# Recognizing a strand edge on TsaE with a minibinder

An exposed β-strand edge offers backbone hydrogen bonds to almost any strand that lines up with it. Specific recognition must come from side chains, which have to fit the nonpolar patches and charged groups nearby. This is the problem posed by the tRNA threonylcarbamoyladenosine biosynthesis protein TsaE from Candidatus Moranbacteria.

Target sequence: MTETHTTQSTEETRALGKTLAGTILPGTLLCLTGELGAGKTTLVQGLLEGLGAERPYVSPTFVIMKQYELFVSSVTGVKRIYHADAYRVGSKDFTEIGFTEWCADRDGLVILEWPERIADILPEKRIDITLTSLSETEREIRIN

Starting binder, 63 residues: SAEERRNARLLRLAREKKPELERRGVFVEINSEASVIFSLDLRSVERLKHAFRVFREFMREAA

This is the structural model for those sequences.
Amino acid sequence: MTETHTTQSTEETRALGKTLAGTILPGTLLCLTGELGAGKTTLVQGLLEGLGAERPYVSPTFVIMKQYELFVSSVTGVKRIYHADAYRVGSKDFTEIGFTEWCADRDGLVILEWPERIADILPEKRIDITLTSLSETEREIRIN
Amino acid sequence: SAEERRNARLLRLAREKKPELERRGVFVEINSEASVIFSLDLRSVERLKHAFRVFREFMREAA
């Protein structure tokens, strides 16, 4: 089922992420697509907040993957979060560090930015979220 | 409870092993009330496979 949301600010985009966290089931792969500045990181911050992960200190980083081991499961039962960014590495690297295992984790949620860079290994069963800038402050978030 | 014992074991091991894990490219961030976070970063690209193996062994021990 396709959902489309329009947000008018960074704070609304973060709030949408928090709302989505309340419905995301464990065992899900979320694939976030959008150009730089389209709000992917902001949406993820909201998701992490809603899942009960403390807001990580987000500094400039060369991080490829973060794995969150939650002490308290989310309201939908997510116990583990794999937040990964494929911008600078390819499918071979992701396979070698365990992408297939992350996607098979029935207690886990995979949040993947830049999925198009590893398109050849993406499972067909996934949720695709596309963020588009409509103006300087307005974003369209399409969930398929 | 079993979940509380698992969390305590994970936290204890994460604190003990953090220097070794970080030397091997697995960065560890501990929030004792909410979570433990493990990160693989780009500076470890050439060692990603080894770092993930080290991390899996740690997680198995922490279970």
């Amino acid at each position: 089922m396709t959902e489309t949301h329009t947000t008018q600010s960074t704070e609304e985009t973060r709030a949408l992420g928090k709302t989505l966290a309340g419905t995301i089931l464990p065992g899900t792969l979320l694939c976030l697509t959008g150009e730089l500045g389209a709000g992917k990181t902001t949406l993820v911050q909201g998701l992490l907040e809603g899942l009960g992960a403390e807001r990580p200190y987000v500094s400039p980083t060369f991080v490829i993957m973060k794995q969150y081991e939650l002490f308290v499961s989310s309201v939908t039962g997510v116990k583990r979060i794999y937040h990964a960014d494929a911008y600078r590495v390819g499918s071979k690297d992701f396979t070698e560090i365990g992408f297939t295992e992350w996607c098979a984790d029935r207690d886990g949620l995979v949040i993947l930015e830049w999925p198009e860079r590893i398109a050849d290994i993406l499972p067909e069963k996934r949720i695709d979220i596309t963020l588009t800038s409509l103006s300087e402050t307005e974003r369209e978030i399409r969930i398929n | 409870s079993a979940e509380e014992r698992r969390n305590a074991r994970l936290l204890r091991l994460a604190r003990e092993k953090k220097p070794e894990l970080e030397r091997r490219g697995v960065f560890v961030e501990i929030n004792s009330e909410a979570s433990v976070i493990f990160s693989l970063d780009l500076r470890s690209v050439e060692r990603l496979k080894h770092a993930f193996r080290v991390f899996r062994e740690f997680m198995r021990e922490a279970a």

None of these binders has been made or assayed; structures and outcomes alike are computed.

The binder's second strand pairs with the target backbone between Phe62 and Phe71. Its first helix lies against target Glu69 and Phe71, while its second reaches target Ile64 and Ile97. Every replacement is in the binder, and each candidate is compared with the incumbent, the best design so far.

## Met10 and Glu42

With methionine in place of Leu10 and glutamate in place of Leu42, the candidate comes out far behind in the prediction. No reliable bound arrangement emerges. In the incumbent, Leu10 rests on target Glu69, and Leu42 on target Phe62, Ile64 and Arg88. Partly burying a carboxylate may be costly even beside an arginine, although the methionine could also contribute.

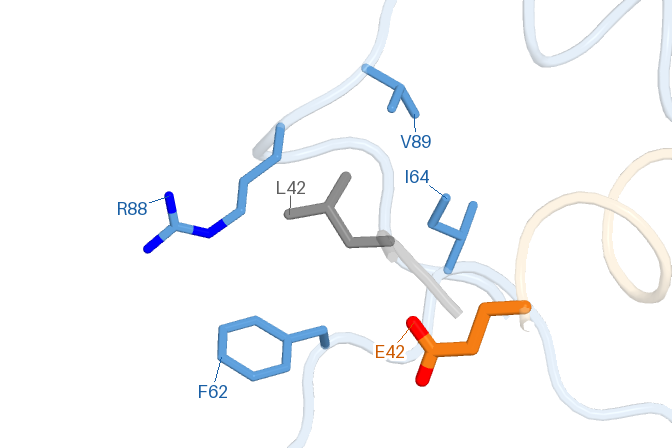
Glutamate in place of Leu42, overlaid on the earlier pose by target Phe62, Ile64, Arg88 and Val89 (old side chain gray, new orange, target blue). In every panel, a dashed line is a polar contact in that particular model; the text counts only contacts that most of the models share.

## Phe11 and Phe40

Phenylalanine in place of both Leu11 and Leu40 is predicted to improve binding. In the first helix, Phe11 reaches target Phe71, where leucine has no steady contact. On the pairing strand, Phe40 keeps the backbone bonds and the contact with target Met65. Binder Phe52 also leaves target Gly98 and gains Met65 and Trp102. Fuller nonpolar packing may explain the gain, and both replacements are carried forward.

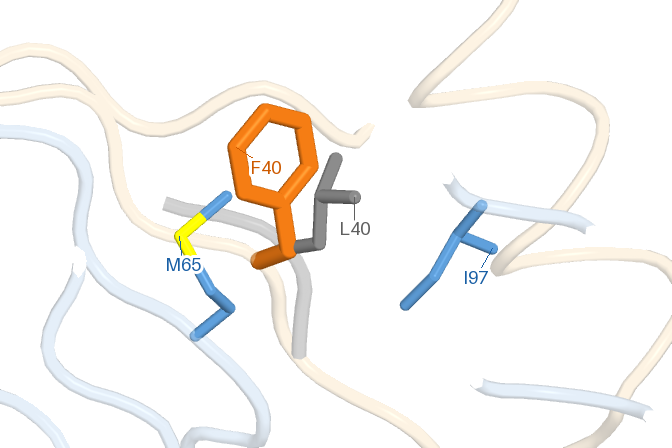
Phenylalanine in place of Leu40, with target Met65 and Ile97.

## His7, Phe10 and Val31

Histidine in place of Asn7, phenylalanine in place of Leu10 and valine in place of Asn31 together decrease predicted affinity. His7 bonds to the backbone of target Phe71, which Phe10 also touches. However, Val31 cannot keep asparagine's hydrogen bond to target Glu54, and salt bridges to target Glu69 and Lys79 disappear. The polar losses may outweigh the additions.

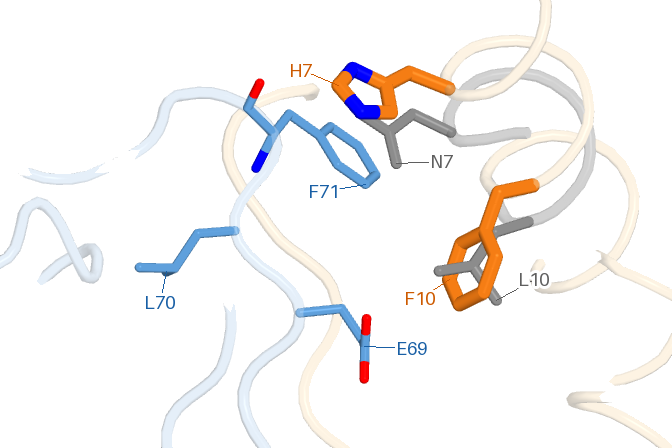
Phenylalanine in place of Leu10 and histidine in place of Asn7, with target Glu69, Leu70 and Phe71.

## Tyr40, Tyr56 and His59

Tyrosine in place of both Phe40 and Arg56, with histidine in place of Met59, is predicted to impair binding greatly. Tyr40 still meets target Met65, and His59 gains hydrogen bonds to target Glu69 and Arg80. Tyr56 lies on target Glu101, giving up arginine's bond to the Ile97 backbone. That loss, or a hydroxyl in nonpolar surroundings at position 40, could be responsible.

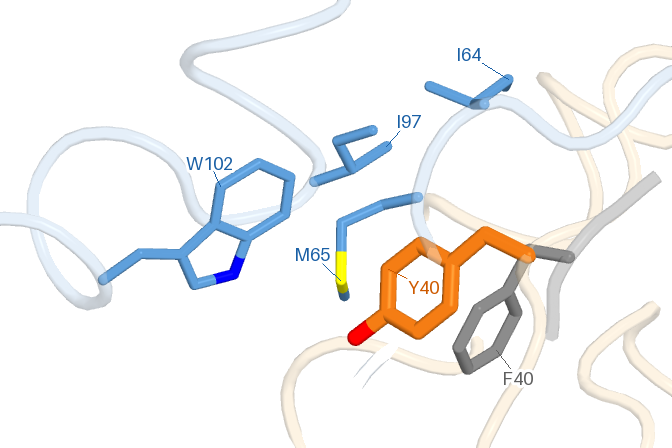
Tyrosine in place of Phe40, with target Ile64, Met65, Ile97 and Trp102.

## Asn36 and Met52

With asparagine in place of Val36 and methionine in place of Phe52, predicted affinity decreases sharply. Asn36 preserves strand pairing but loses valine's contact with target Phe71. In the second helix, Met52 holds target Met65 and Ile97 but misses Trp102. Either loss of nonpolar contact could matter.

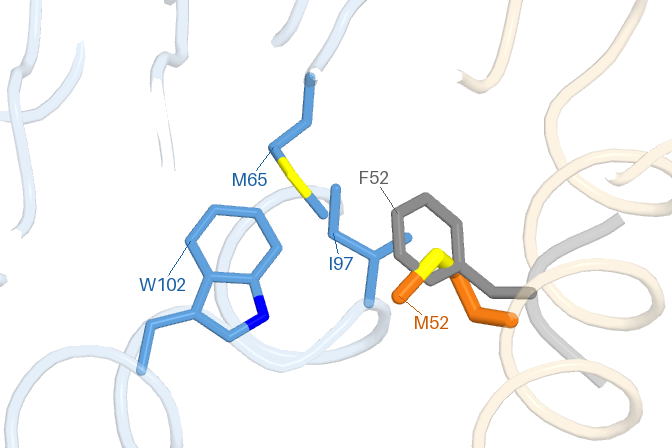
Methionine in place of Phe52, with target Met65, Ile97 and Trp102.

## Ala31, Arg36 and Leu41

A candidate with alanine in place of Asn31, arginine in place of Val36 and leucine in place of Asp41 falls far behind in the prediction. It cannot be placed on the target with confidence. Alanine lacks the amide that bonds to target Glu54, and arginine may fit poorly where valine meets target Phe71, but both explanations are conjecture.

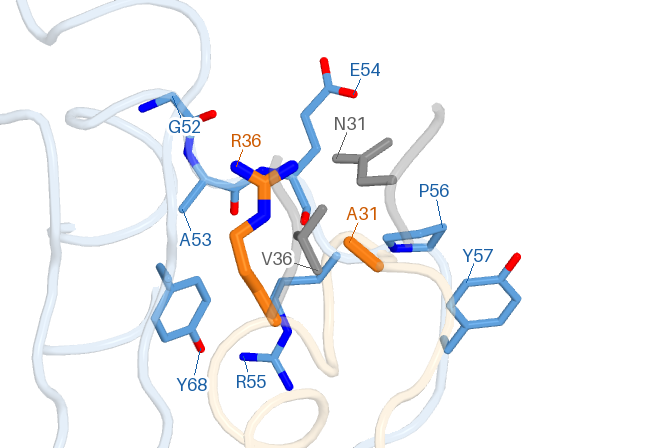
Arginine in place of Val36 and alanine in place of Asn31, overlaid on the earlier pose by target Glu54, Pro56 and Tyr68.

## Arg11

Arginine in place of Phe11 greatly increases predicted affinity. It lies against target Phe71, as the ring does in the incumbent. Elsewhere, binder Lys49 gains contact with target Asp93, and binder Glu3 loses its salt bridge to target Lys79. Arginine can pair its charge with an aromatic face while tolerating water, which may help, though the contacts hardly explain so large a gain. This candidate becomes the incumbent.

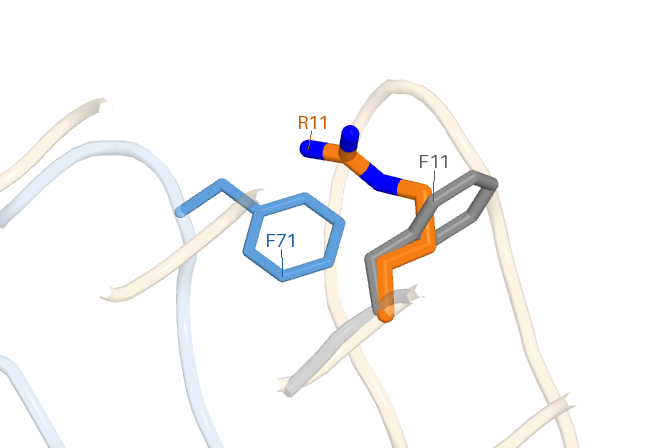
Arginine in place of Phe11, with target Phe71.

## Phe48

Phenylalanine in place of Leu48 comes out far behind in the prediction. This second-helix position keeps target Ile64 and Ile97 and adds Met65, yet binder Arg56 loses its bond to the target Ile97 backbone. The ring may be too bulky to let the helix settle.

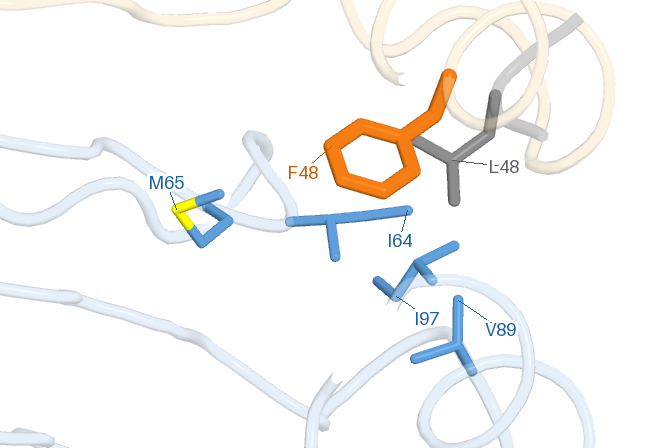
Phenylalanine in place of Leu48, with target Ile64, Met65, Val89 and Ile97.

## Gly35, Gly41 and Ile45

Glycine in place of both Ser35 and Asp41, with isoleucine in place of Val45, is predicted to improve binding. Both strand glycines only graze the target, and serine's contact with target Leu70 goes. Ile45, like valine, meets target Asp93. The gains lie on the binder's first strand, where Phe27 reaches target Pro60 and Glu29 engages target Pro56 and the Tyr57 backbone. Removing side chains may let the sheet sit closer. All three replacements pass into the new incumbent.

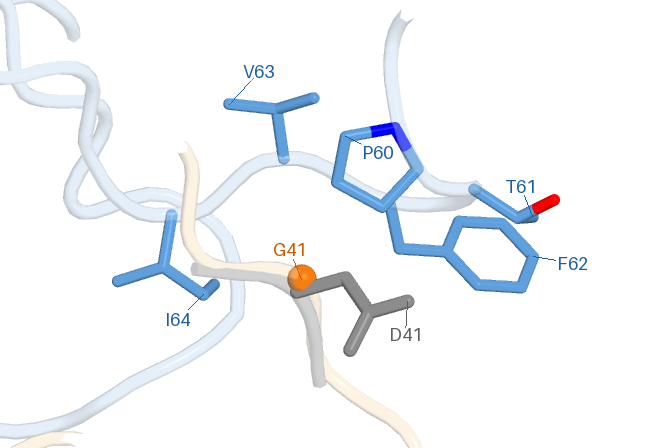
Glycine in place of Asp41, with target Pro60 through Ile64.

## Gly3 and Pro48

With glycine in place of Glu3 and proline in place of Leu48, predicted affinity decreases steeply. Neither new residue keeps a steady contact. Glu3 has little to lose, whereas Leu48 covers target Ile64 and Ile97. Binder Phe52 also parts from target Trp102. Proline, lacking a backbone hydrogen-bond donor, may distort the second helix.

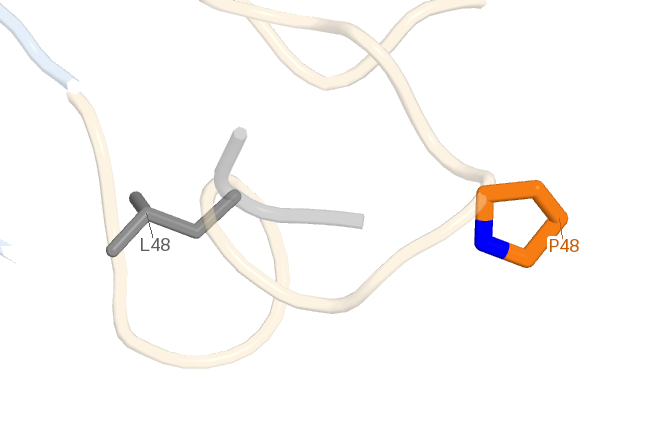
Proline in place of Leu48, with the old binder overlaid on the new pose and no target residue near enough to draw.

## His7, Ala39 and Pro41

Histidine in place of Asn7, alanine in place of Ser39 and proline in place of Gly41 leave predicted affinity about the same. Hydrogen bonds to target Lys66 and the Phe71 backbone vanish, while Pro41 takes over serine's contact with target Pro60. Those bonds may be worth little, or the changes may offset each other. The incumbent stays.

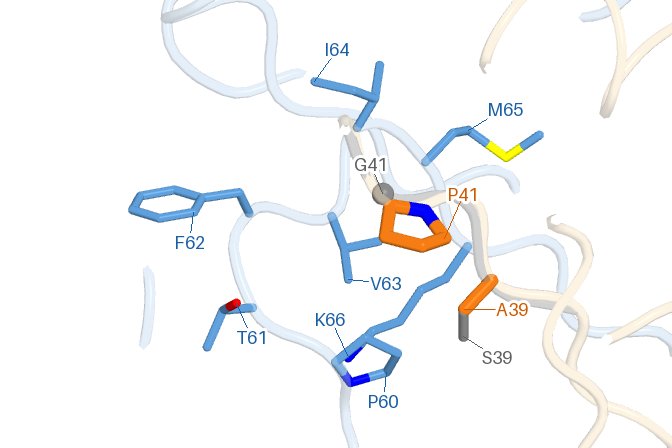
Proline in place of Gly41 and alanine in place of Ser39, with target Pro60 through Lys66.

## Val48

Valine in place of Leu48 is predicted to impair binding. The shorter side chain touches target Ile64 but no longer Ile97, and binder Leu42 loses target Val89. Nonpolar character alone seems insufficient without leucine's reach.

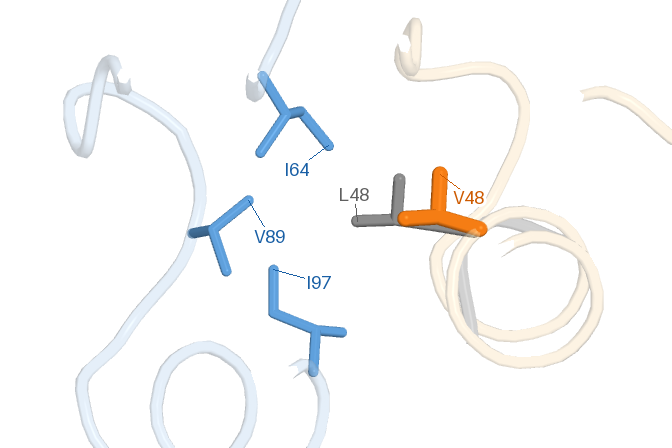
Valine in place of Leu48, with target Ile64, Val89 and Ile97.

## Ile10, Val42 and Arg49

Isoleucine in place of Leu10, valine in place of Leu42 and arginine in place of Lys49 put the candidate far behind in the prediction. Arg49 preserves the salt bridges to target Asp93 and Glu96. Ile10, however, only brushes target Glu69, and Val42 keeps target Ile64 while losing Arg88 and Val89. Thinner packing is a plausible cause.

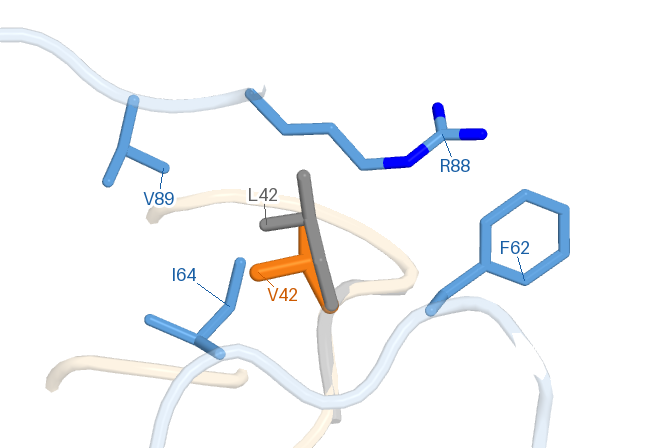
Valine in place of Leu42, with target Phe62, Ile64, Arg88 and Val89.

## Gln42 and Met52

With glutamine in place of Leu42 and methionine in place of Phe52, predicted affinity decreases. Gln42 loses the backbone bond to target Phe62 and the packing against Ile64, Arg88 and Val89. Met52 again misses target Trp102. Both sites appear to suit their original side chains, though the effects cannot be separated.

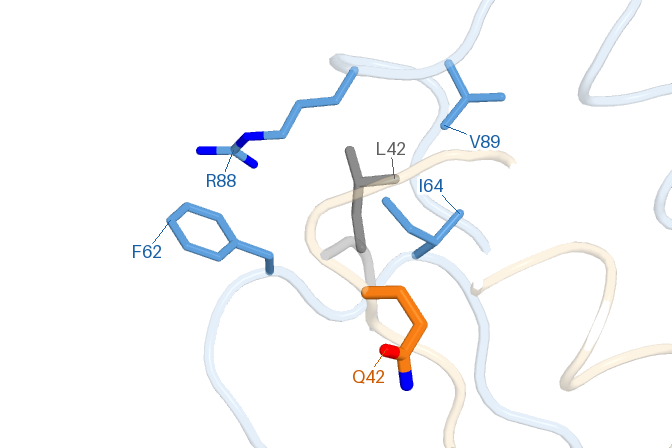
Glutamine in place of Leu42, with target Phe62, Ile64, Arg88 and Val89.

## Trp39, Met40 and Arg48

Tryptophan in place of Ser39, methionine in place of Phe40 and arginine in place of Leu48 are predicted to impair binding severely. Trp39 rests on target Val63 and Lys66 without serine's hydrogen bond. Met40 keeps strand pairing but loses the packing against target Met65. Arg48 loses target Ile97 and brings a charge beside Ile64, probably a poor match.

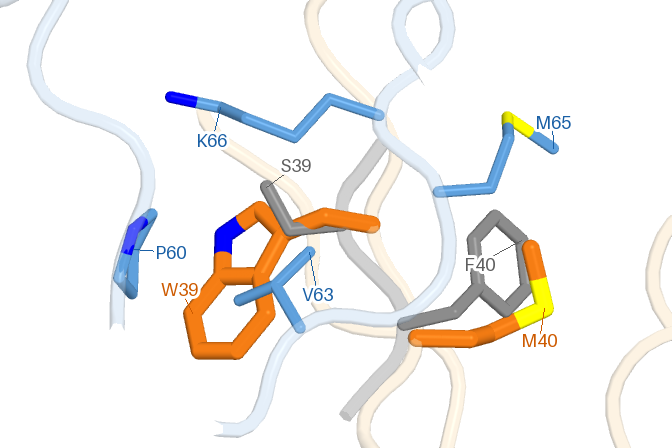
Methionine in place of Phe40 and tryptophan in place of Ser39, with target Pro60, Val63, Met65 and Lys66.

## Leu59

Leucine in place of Met59 comes out about level in the prediction. Near the end of the second helix, methionine leans on target Glu69, whereas leucine only skims Gln67 and Glu69. This contact seems to contribute little, and the incumbent is retained.

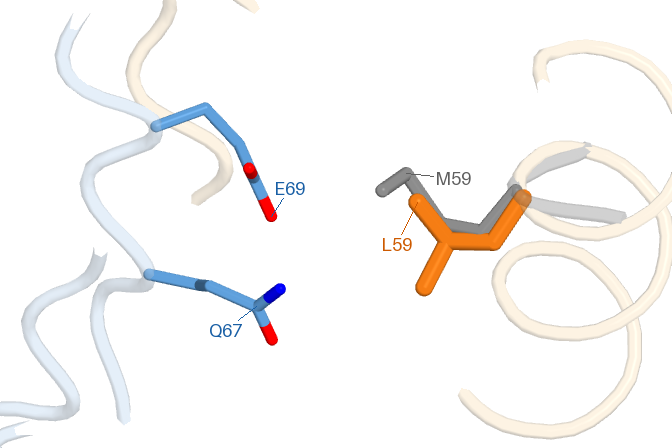
Leucine in place of Met59, with target Gln67 and Glu69.

## Phe48 alongside Gly35, Gly41 and Ile45

Phenylalanine in place of Leu48, now in the current incumbent, sharply decreases predicted affinity. The ring retains target Ile64 and Ile97, but binder Glu29 loses its bonds to the backbone of target Tyr57 and Val58. As before, extra bulk here may disturb the fit elsewhere.

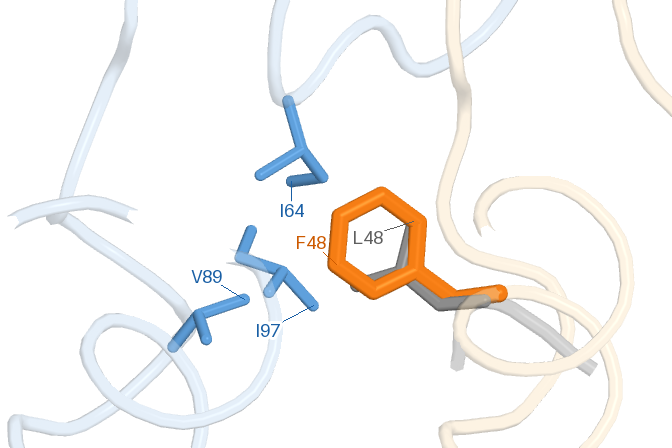
Phenylalanine in place of Leu48, with target Ile64, Val89 and Ile97.

## What TsaE asks of a binder

The best design overall carries Arg11, Gly35, Phe40, Gly41 and Ile45. It comes out far ahead of the start in the prediction, with a confidently modelled interface.

Final sequence: SAEERRNARLRRLAREKKPELERRGVFVEINSEAGVIFSFGLRSIERLKHAFRVFREFMREAA

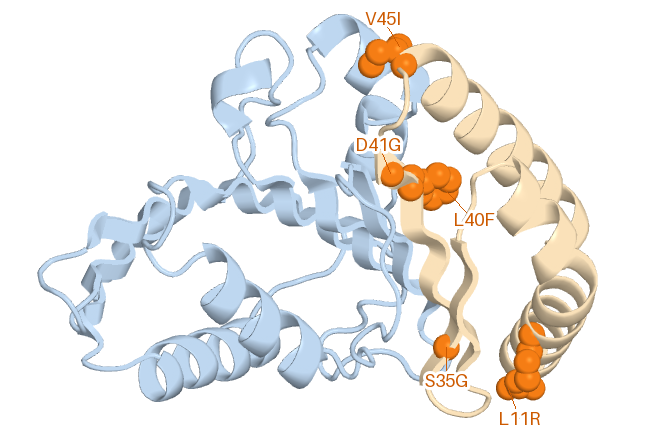
The final complex, with the target pale blue, the binder pale orange and side chains that differ from the start as orange spheres.

The predictions favor a binder strand paired with the target from Phe62 to Phe71 and supported by closely fitted nonpolar side chains. The clearest preference is leucine at position 48, spanning target Ile64 and Ile97, where valine appears too short and phenylalanine too large. Combined replacements suggest, less directly, keeping Val36 against target Phe71, Phe40 against target Met65, Leu42 against target Ile64, Arg88 and Val89, and Phe52 against target Met65, Ile97 and Trp102.

Around this core, the predictions strongly favor arginine over phenylalanine at position 11, beside target Phe71. The best design also offers a positive charge at 49 to target Asp93 and Glu96, and hydrogen bonds from Glu29 and Arg56 to the target backbone. Glycines at 35 and 41 are favored as a set with Ile45, while position 59 accepts methionine or leucine.

The predictions argue against polar or charged side chains at 36, 42 and 48, and against proline at 48, although each appears only alongside other replacements. Added contacts are no assurance of higher predicted affinity when the surrounding fit suffers.